The target was an AAA family ATPase from Gammaproteobacteria, possibly just one domain of it.

Target sequence: MATTIFISGIHGVGKTTLCNKITNHLGFRHYSCSDLIKQNSDYVETSKKIDNASRNQEVLLKAIENIKDKVYLLDGHFCLIDKLENVIQLDQSVFKSIAPKAIVNICCETSIIRERLINRDGKALSLTKLNELQSAEKTVSAEVAETLNIPYFVYTSSEPVDELITLLKQITL

Starting binder sequence: RGVRLINTEKQLRQALEALEREGDMELYRLFRGMTVDEANEYLSRPENRRVFRIIARLVFEAAQQ

The two are predicted to dock like this:
């Protein structure tokens, strides 16, 4: 069975940077939930994105079945912002099917996240909404790890990765 | 340093149970009096790196049961 390390965090927090560092140290390939869904779906964006959640889950799980790596990183998020700016939790049942070996939540000062998103996209959610979203992501990721009875760590973006690398190496032996 | 090992009350309780089971009563008494935040502040200090590694092992072992 493949070993999945799930990297949880909101957009702009530095998930790709962390995953690249882990890949460079440990050789694990990195996949993104959003990319896997896009690459394996003839999905047309609609104003009812929540209504498509069940199909996206099926596409994601099928794409994961095709991953041949014995150990890999899978990044994503448990929460999102809808068009009314409400924080929404995604269906947690998909994570039972993914069955990750561990969850690492990456967090960052929301002012830094906001600056990154403005620089990249020309706009960003308010600091209040980003705080709400990041707090929800931490809460839900911890709840999922407890339900699955797997290790759960929180990593602060831009801090040294040495201890995290040591922990992940131990988990994946 | 950059990573927090104990993020929930359940994780702290599991670490305490494991410390007691191994008979490490000095560390057990130390952490028994702490909140989650206090435990992580203690573990973040460079002088406590040996303890950090002990707790990391115990948290990992507790999650594997």
């Amino acid at each position: 069975m493949a070993t999945t390390i799930f990297i949880s965090g909101i957009h702009g927090v530095g998930k790709t940077t962390l995953c690249n560092k882990i890949t460079n140290h440990l050789g694990f390939r990195h996949y993104s939930c959003s990319d896997l869904i896009k690459q394996n779906s003839d999905y047309v964006e609609t104003s009812k994105k929540i209504d498509n959640a069940s199909r996206n889950q099926e596409v994601l799980l099928k794409a994961i079945e095709n991953i041949k790596d014995k150990v890999y990183l899978l990044d994503g998020h448990f929460c999102l912002i809808d068009k009314l700016e409400n924080v929404i939790q995604l269906d947690q049942s998909v994570f039972k099917s993914i069955a990750p070996k561990a969850i690492v939540n990456i967090c960052c000062e929301t002012s830094i996240i906001r600056e990154r998103l403005i620089n990249r996209d020309g706009k960003a959610l308010s600091l209040t909404k980003l705080n709400e979203l990041q707090s929800a992501e931490k809460t839900v990721s911890a709840e999922v790890a407890e339900t699955l009875n797997i290790p759960y760590f929180v990593y602060t973006s831009s801090e040294p990765v040495d201890e995290l690398i040591t922990l992940l190496k131990q988990i994946t032996l | 340093r950059g990573v927090r090992l104990i993020n929930t009350e359940k994780q702290l309780r599991q670490a305490l149970e494991a410390l007691e089971r191994e008979g490490d009563m000095e560390l057990y008494r130390l952490f028994r009096g702490m909140t989650v935040d206090e435990a992580n502040e203690y573990l973040s200090r460079p002088e406590n790196r040996r303890v950090f590694r002990i707790i990391a092992r115990l948290v990992f072992e507790a999650a594997q049961q």

All structures and binding outcomes here were computed, and none was measured.

## Step 1: Positions 7 and 63

Changing the binder's asparagine 7 to serine and alanine 63 to glutamine was predicted to diminish binding. Asn7, in a loop, had rested against the target's Tyr152 and Val154, while Ala63, in helix 4, had fitted against its Ile150 and Pro151. The variant could not be placed reliably on the target, leaving the cause unclear. The starting design remained the parent, the best so far and the basis for the next step.

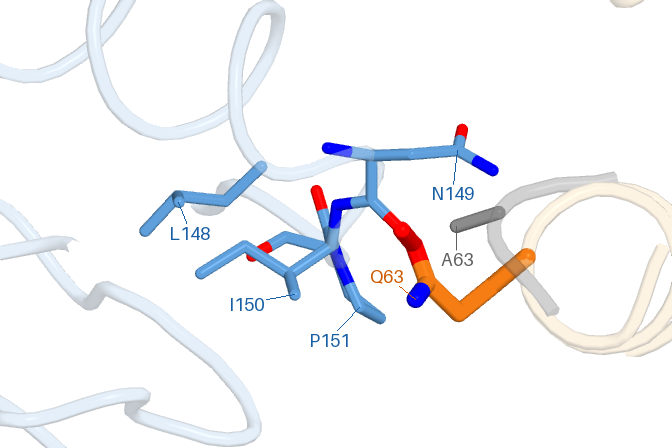
Binder alanine 63 (gray, the old side chain) to glutamine (orange, the new one), with the target's Asn149, Ile150 and Pro151 in blue. Throughout, dashed lines are the polar contacts of just the one model drawn; only those that persist from model to model count as bonds in the text.

## Step 2: Position 60

The substitution of phenylalanine 60 to isoleucine, in helix 4, was predicted to boost binding greatly, and it was carried forward. Phe60 had touched the target's Ile171, whereas Ile60 also reached Phe153, Leu167 and Gln170. The smaller, branched side chain probably fitted this largely hydrophobic patch better than a flat ring. Elsewhere, the binder's Arg1 settled against target Glu163, and its Arg53 formed a salt bridge with that same glutamate.

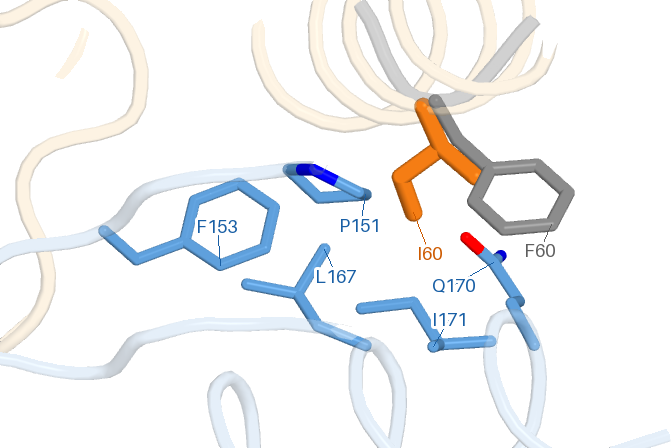
Binder phenylalanine 60 to isoleucine, with target Phe153, Leu167, Gln170 and Ile171.

## Step 3: Positions 1 and 52

Together, arginine 1 to serine and phenylalanine 52 to arginine were predicted to be strongly beneficial, giving a new parent. Both positions faced the target's Glu163. At the binder's N-terminus, Ser1 replaced a salt bridge to it with a hydrogen bond, while in helix 4, Arg52 added a salt bridge where phenylalanine had only packed.

The binder's Arg49 and Arg53 lost their own bridges to Glu163, and its Val59 gained contact with target Phe153. The arrangement around the glutamate may have mattered more than the amount of positive charge, though neither substitution could be credited alone.

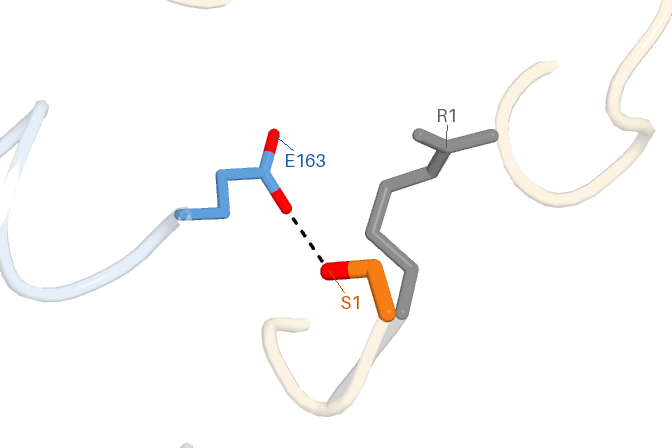
Binder arginine 1 to serine, beside target Glu163.

## Step 4: Positions 5 and 52

Leucine 5 to proline, paired with arginine 52 to phenylalanine, was predicted to be deleterious, so the parent stayed. Leu5, on the binder's strand, had lain against the target's Phe153 and Leu167. Proline, generally a poor fit for strands, kept only Phe153. Phe52 still touched target Glu163 but could not pair with its charge, and the binder's Arg49 and Arg53 resumed that role.

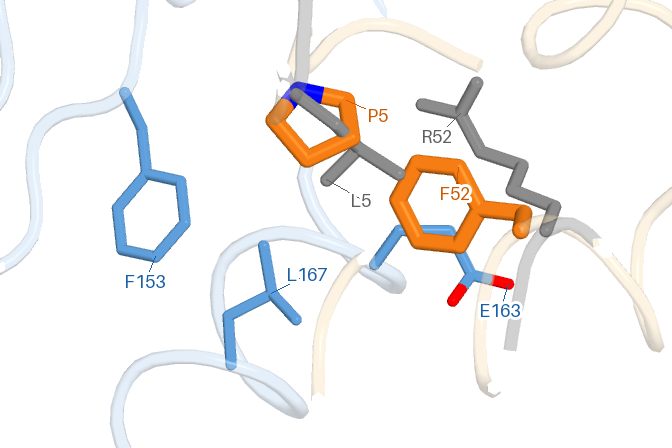
Binder leucine 5 to proline and arginine 52 to phenylalanine, with target Phe153, Glu163 and Leu167.

## Step 5: Positions 3 and 5

On the strand, valine 3 to phenylalanine and leucine 5 to phenylalanine were predicted to diminish binding sharply, and neither was kept. Phe3 retained valine's contacts with the target's Phe153, Leu164 and Leu167 and added Tyr155 and Glu163, but Phe5 lost Leu167. In helix 4, Val59 came away from target Phe153 and Ile60 from target Gln170, suggesting that the bulky rings disturbed how strand and helix shared the surface.

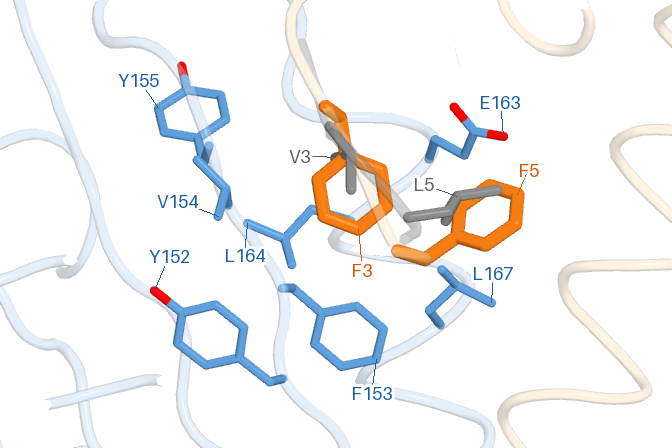
Binder valine 3 and leucine 5, each to phenylalanine, with target Phe153, Tyr155, Glu163, Leu164 and Leu167.

## Step 6: Positions 5 and 11

Combining leucine 5 to phenylalanine with glutamine 11 to leucine was predicted to be highly deleterious, and the pair was dropped. Phe5 again touched target Phe153 without Leu167. Gln11, in helix 1, had hydrogen-bonded to the backbone of target Tyr152, which a leucine side chain cannot do, and Leu11 leaned on the target's Asn149 and Ile150 instead. A new backbone hydrogen bond from binder Ile6 to target Tyr152 apparently did not compensate.

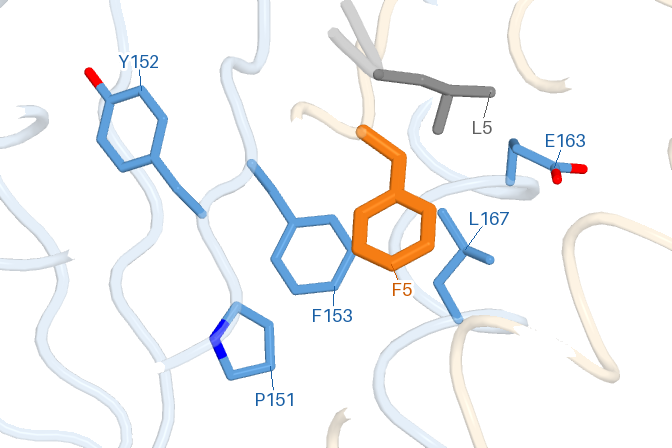
Binder leucine 5 to phenylalanine, with target Tyr152, Phe153 and Leu167.

## Step 7: Positions 5 and 52

Next came leucine 5 to glutamine and arginine 52 to tyrosine, which were predicted to diminish binding greatly and were discarded. Gln5 put a polar amide against the target's hydrophobic Phe153 and lost Leu167, as did the binder's Ile60. Tyr52 touched target Glu163 without a salt bridge, and binder Ser1 lost its hydrogen bond there. Either the poorer packing or the lost polar contacts could have contributed.

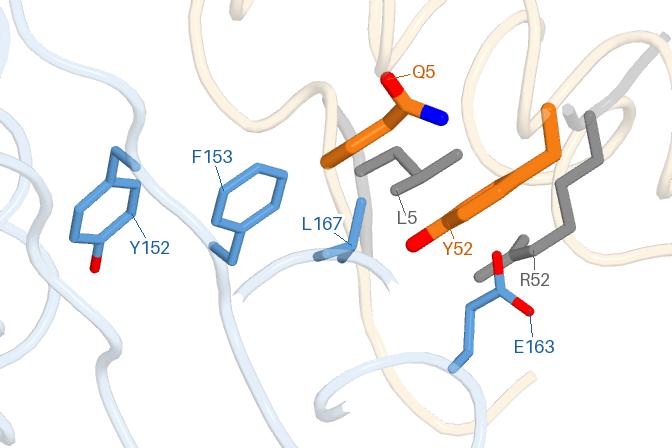
Binder leucine 5 to glutamine and arginine 52 to tyrosine, with target Phe153, Glu163 and Leu167.

## Step 8: Positions 10 and 52

Lysine 10 to arginine, alongside arginine 52 to phenylalanine, was predicted to be deleterious, leaving the parent in place. In helix 1, Arg10 preserved lysine's contacts with the target's Glu146 and Asn149 and added a hydrogen bond to the Glu146 backbone. However, binder Thr8 let go of Glu146, and target Glu163 lost both the salt bridge from position 52 and the hydrogen bond from Ser1. These losses may have outweighed the gain.

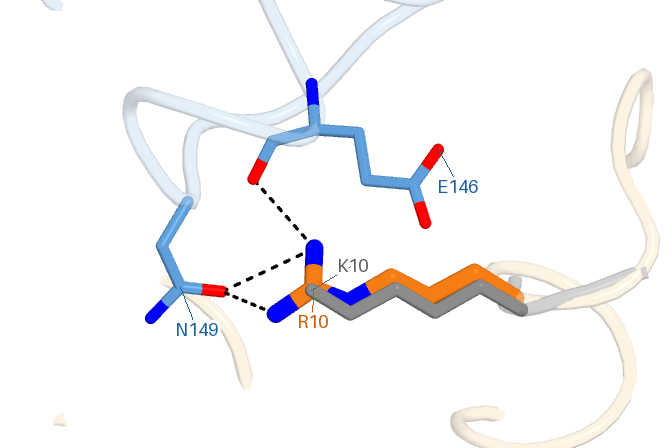
Binder lysine 10 to arginine, with target Glu146 and Asn149.

## Step 9: Positions 5 and 60

Changing leucine 5 to isoleucine and isoleucine 60 to tryptophan was predicted to diminish binding severely, so neither went forward. Both original residues had packed against the target's Phe153 and Leu167. Tryptophan may have been too large for that shared patch, but no dependable bound structure emerged to support the idea.

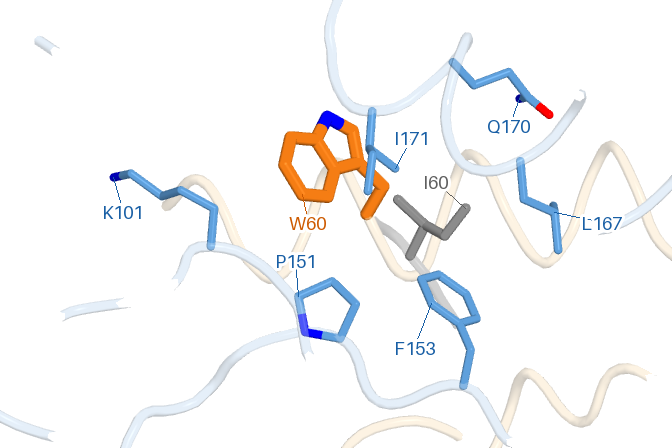
Binder isoleucine 60 to tryptophan, with target Phe153, Leu167, Gln170 and Ile171.

## Step 10: Positions 52 and 60

Reverting arginine 52 to phenylalanine and isoleucine 60 to phenylalanine was predicted to be strongly deleterious, and the parent stood. Position 52 gave up its salt bridge to target Glu163, and binder Val59 parted from target Phe153. Phe60 touched the same target residues as Ile60, so any cost there probably lay in the quality of the fit.

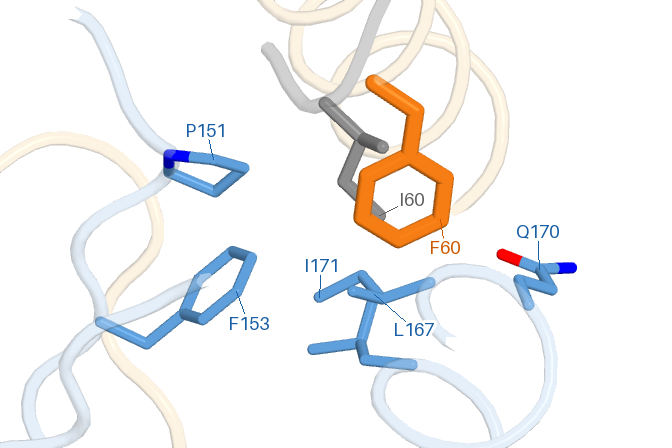
Binder isoleucine 60 to phenylalanine, with target Phe153, Leu167, Gln170 and Ile171.

## Step 11: Position 57

A charge reversal in helix 4, arginine 57 to glutamate, was predicted to be neutral and was not adopted. Both side chains only grazed the target's Gln170, which likely explained why the charge mattered so little.

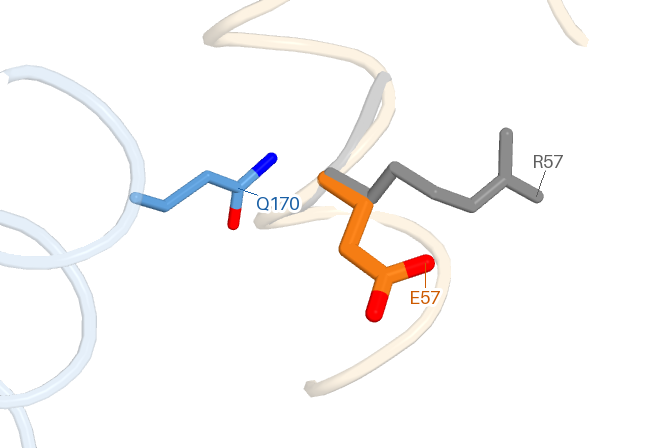
Binder arginine 57 to glutamate, near target Gln170.

## Step 12: Positions 7 and 52

Asparagine 7 to methionine, together with arginine 52 to phenylalanine, was predicted to boost binding, and this variant became the parent. Met7 gave up asparagine's contacts with the target's Tyr152 and Val154 and found no lasting replacement. Its neighbor Ile6, however, now packed against target Tyr152 and hydrogen-bonded to it backbone to backbone, extending the pairing between binder and target strands. Phe52 moved from target Glu163 to the hydrophobic Leu167, which binder Leu5 no longer touched.

The longer pairing and a more suitable partner for the ring could explain the gain. Yet Phe52 and the Ile6 bond had each appeared in losing variants, so their value seemed to depend on context.

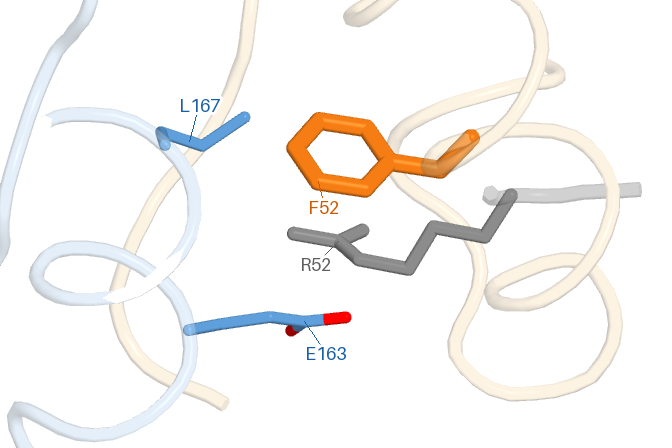
Binder arginine 52 to phenylalanine, with target Glu163 and Leu167.

## Step 13: Position 60

On its own, isoleucine 60 to asparagine was predicted to diminish binding, so isoleucine stayed. Ile60 had spanned the target's Phe153, Gln170 and Ile171, while Asn60 held only Ile171. Binder Val3 also lost target Leu167, and binder Ala63 lost target Pro151. Asparagine is fairly close to isoleucine in size but polar, which suggested that this site needed hydrophobic character as well as modest bulk.

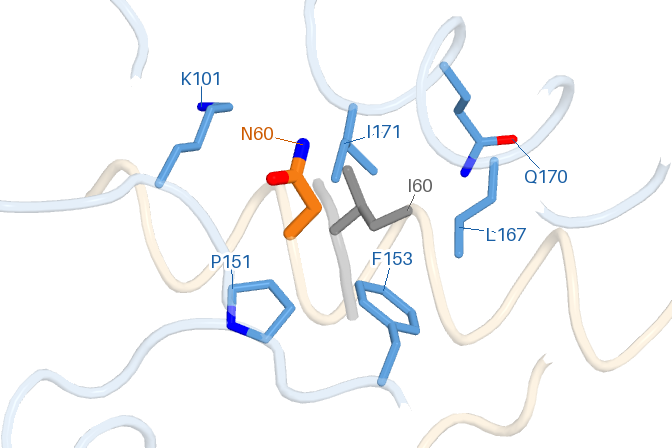
Binder isoleucine 60 to asparagine, with target Phe153, Gln170 and Ile171.

## Step 14: Positions 4 and 5

The strand substitutions arginine 4 to glutamine and leucine 5 to phenylalanine were predicted to be deleterious and were set aside. Gln4 removed a positive charge near the target's Lys138 and preserved the backbone hydrogen bond to its Val154. Phe5, like leucine, rested on target Phe153. These contacts did not account for the decline.

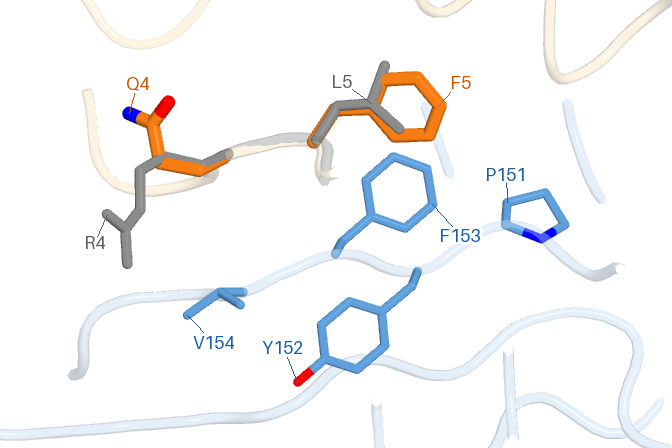
Binder arginine 4 to glutamine and leucine 5 to phenylalanine, with target Tyr152, Phe153 and Val154.

## Step 15: Positions 52 and 60

In helix 4, phenylalanine 52 to asparagine and isoleucine 60 to phenylalanine were predicted to diminish binding, and the parent was retained. The short, polar Asn52 scarcely reached target Leu167. Phe60 kept the target's Ile171 but left Phe153 and Gln170 for Thr3, Lys101 and Pro151. Both shifts plausibly loosened the helix's hold on the hydrophobic patch.

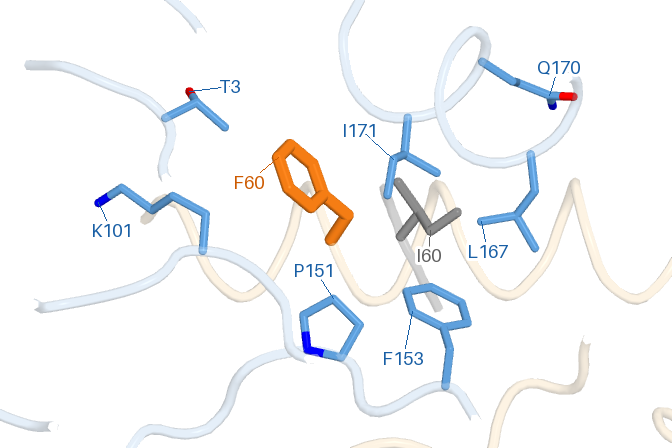
Binder isoleucine 60 to phenylalanine, with target Thr3, Lys101, Pro151, Phe153 and Ile171.

## Step 16: Positions 6 and 64

Isoleucine 6 to valine plus glutamine 64 to arginine was predicted to be neutral, and neither was kept. Val6 maintained the packing and backbone hydrogen bond with target Tyr152, as might be expected of another branched, strand-friendly residue. At the end of helix 4, Arg64 still bonded to the backbone of target Gln170 but no longer to that of Ile171, at little apparent cost.

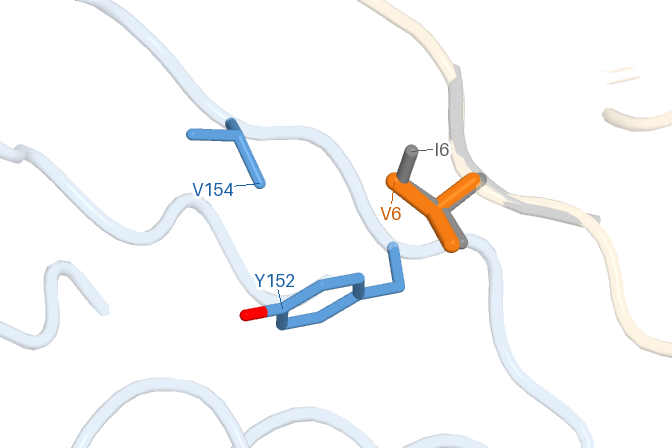
Binder isoleucine 6 to valine, with target Tyr152 and Val154.

## Step 17: Positions 10 and 49

Changing lysine 10 to alanine and arginine 49 to valine was predicted to leave binding about the same, so the parent stayed. Ala10 lost lysine's contact with target Asn149, and Val49 forfeited the salt bridge to target Glu163. The binder's Arg53 gained packing against that glutamate and may have covered for the loss.

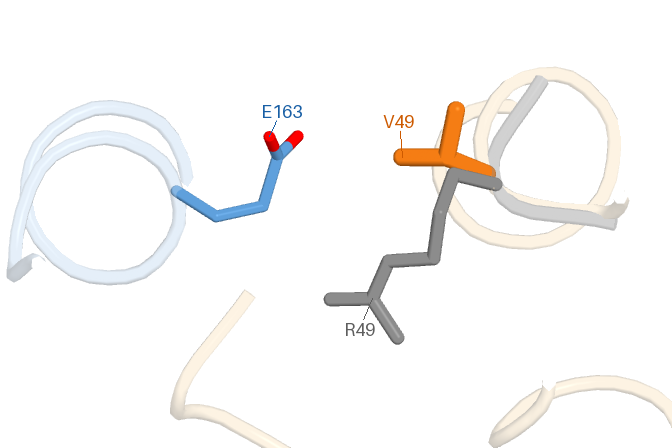
Binder arginine 49 to valine, near target Glu163.

## Step 18: Position 1

Serine 1 to histidine was predicted to be neutral and did not go forward. Ser1 had hydrogen-bonded to target Glu163, whereas His1 made no persistent contact, and binder Arg53 again packed against the glutamate. In this parent, the terminal hydrogen bond appeared dispensable.

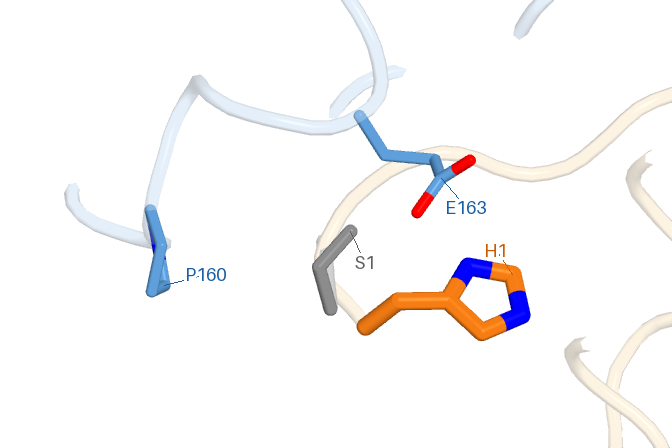
Binder serine 1 to histidine, with target Pro160 and Glu163.

## Step 19: Positions 60 and 64

Isoleucine 60 to glutamate, combined with glutamine 64 to methionine, was predicted to diminish binding greatly, and both were rejected. Glu60 formed a salt bridge with the target's Lys101 but abandoned its Phe153 and Gln170. Met64 also lay against Lys101, having lost glutamine's hydrogen bonds to the target backbone at Gln170 and Ile171. The new charge pair probably could not repay the lost packing and hydrogen bonding.

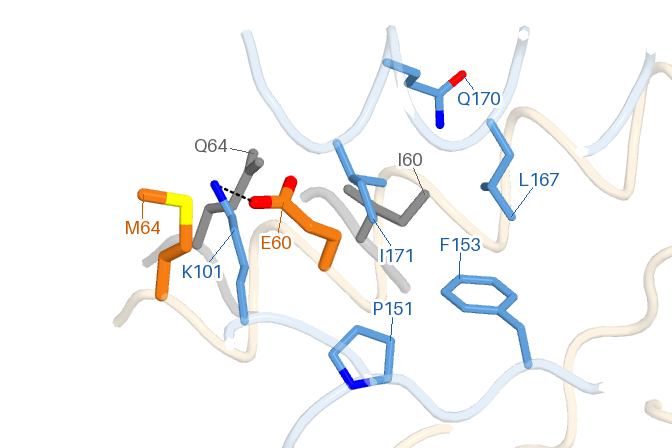
Binder isoleucine 60 to glutamate and glutamine 64 to methionine, with target Lys101, Phe153, Gln170 and Ile171.

## What the predictions favored

The best design came from step 12 and was predicted to bind far better than the start, with a confidently modelled interface. It carried Ser1, Met7 and Ile60, while position 52 had returned to its original phenylalanine.

Final binder sequence: SGVRLIMTEKQLRQALEALEREGDMELYRLFRGMTVDEANEYLSRPENRRVFRIIARLVIEAAQQ

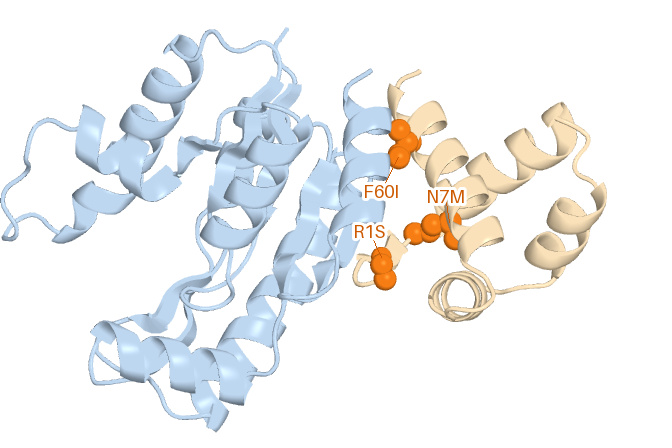
The final complex, with the target in pale blue, the binder in pale orange and side chains that differ from the start as orange spheres.

The predictions favored a binder that paired its backbone with the target's strand, joining binder Gly2, Arg4 and Ile6 to target Thr156, Val154 and Tyr152. Beside that pairing, they favored nonpolar cover for the target's Phe153, Leu164, Leu167 and Ile171, supplied by the binder's Val3, Leu5, Phe52 and Ile60. The clearest preference was for a branched hydrophobic side chain at position 60, where isoleucine beat both phenylalanine and asparagine in single substitutions.

The polar edge was more forgiving. Target Glu163 drew salt bridges from arginines in helix 4, but the binder's Arg49 and Ser1 could each be replaced with little predicted effect, as could Lys10 and Arg57. Position 52 served either as an arginine facing target Glu163 or as a phenylalanine on target Leu167, depending on the rest of the design.

The predictions argued against aromatic, polar or charged residues at binder position 60, and against crowding positions 3 and 5 with rings. Every variant that replaced Leu5 also fared worse, although each carried a second substitution. Overall, they favored medium-sized aliphatic side chains around the target's Phe153, next to a well-paired strand.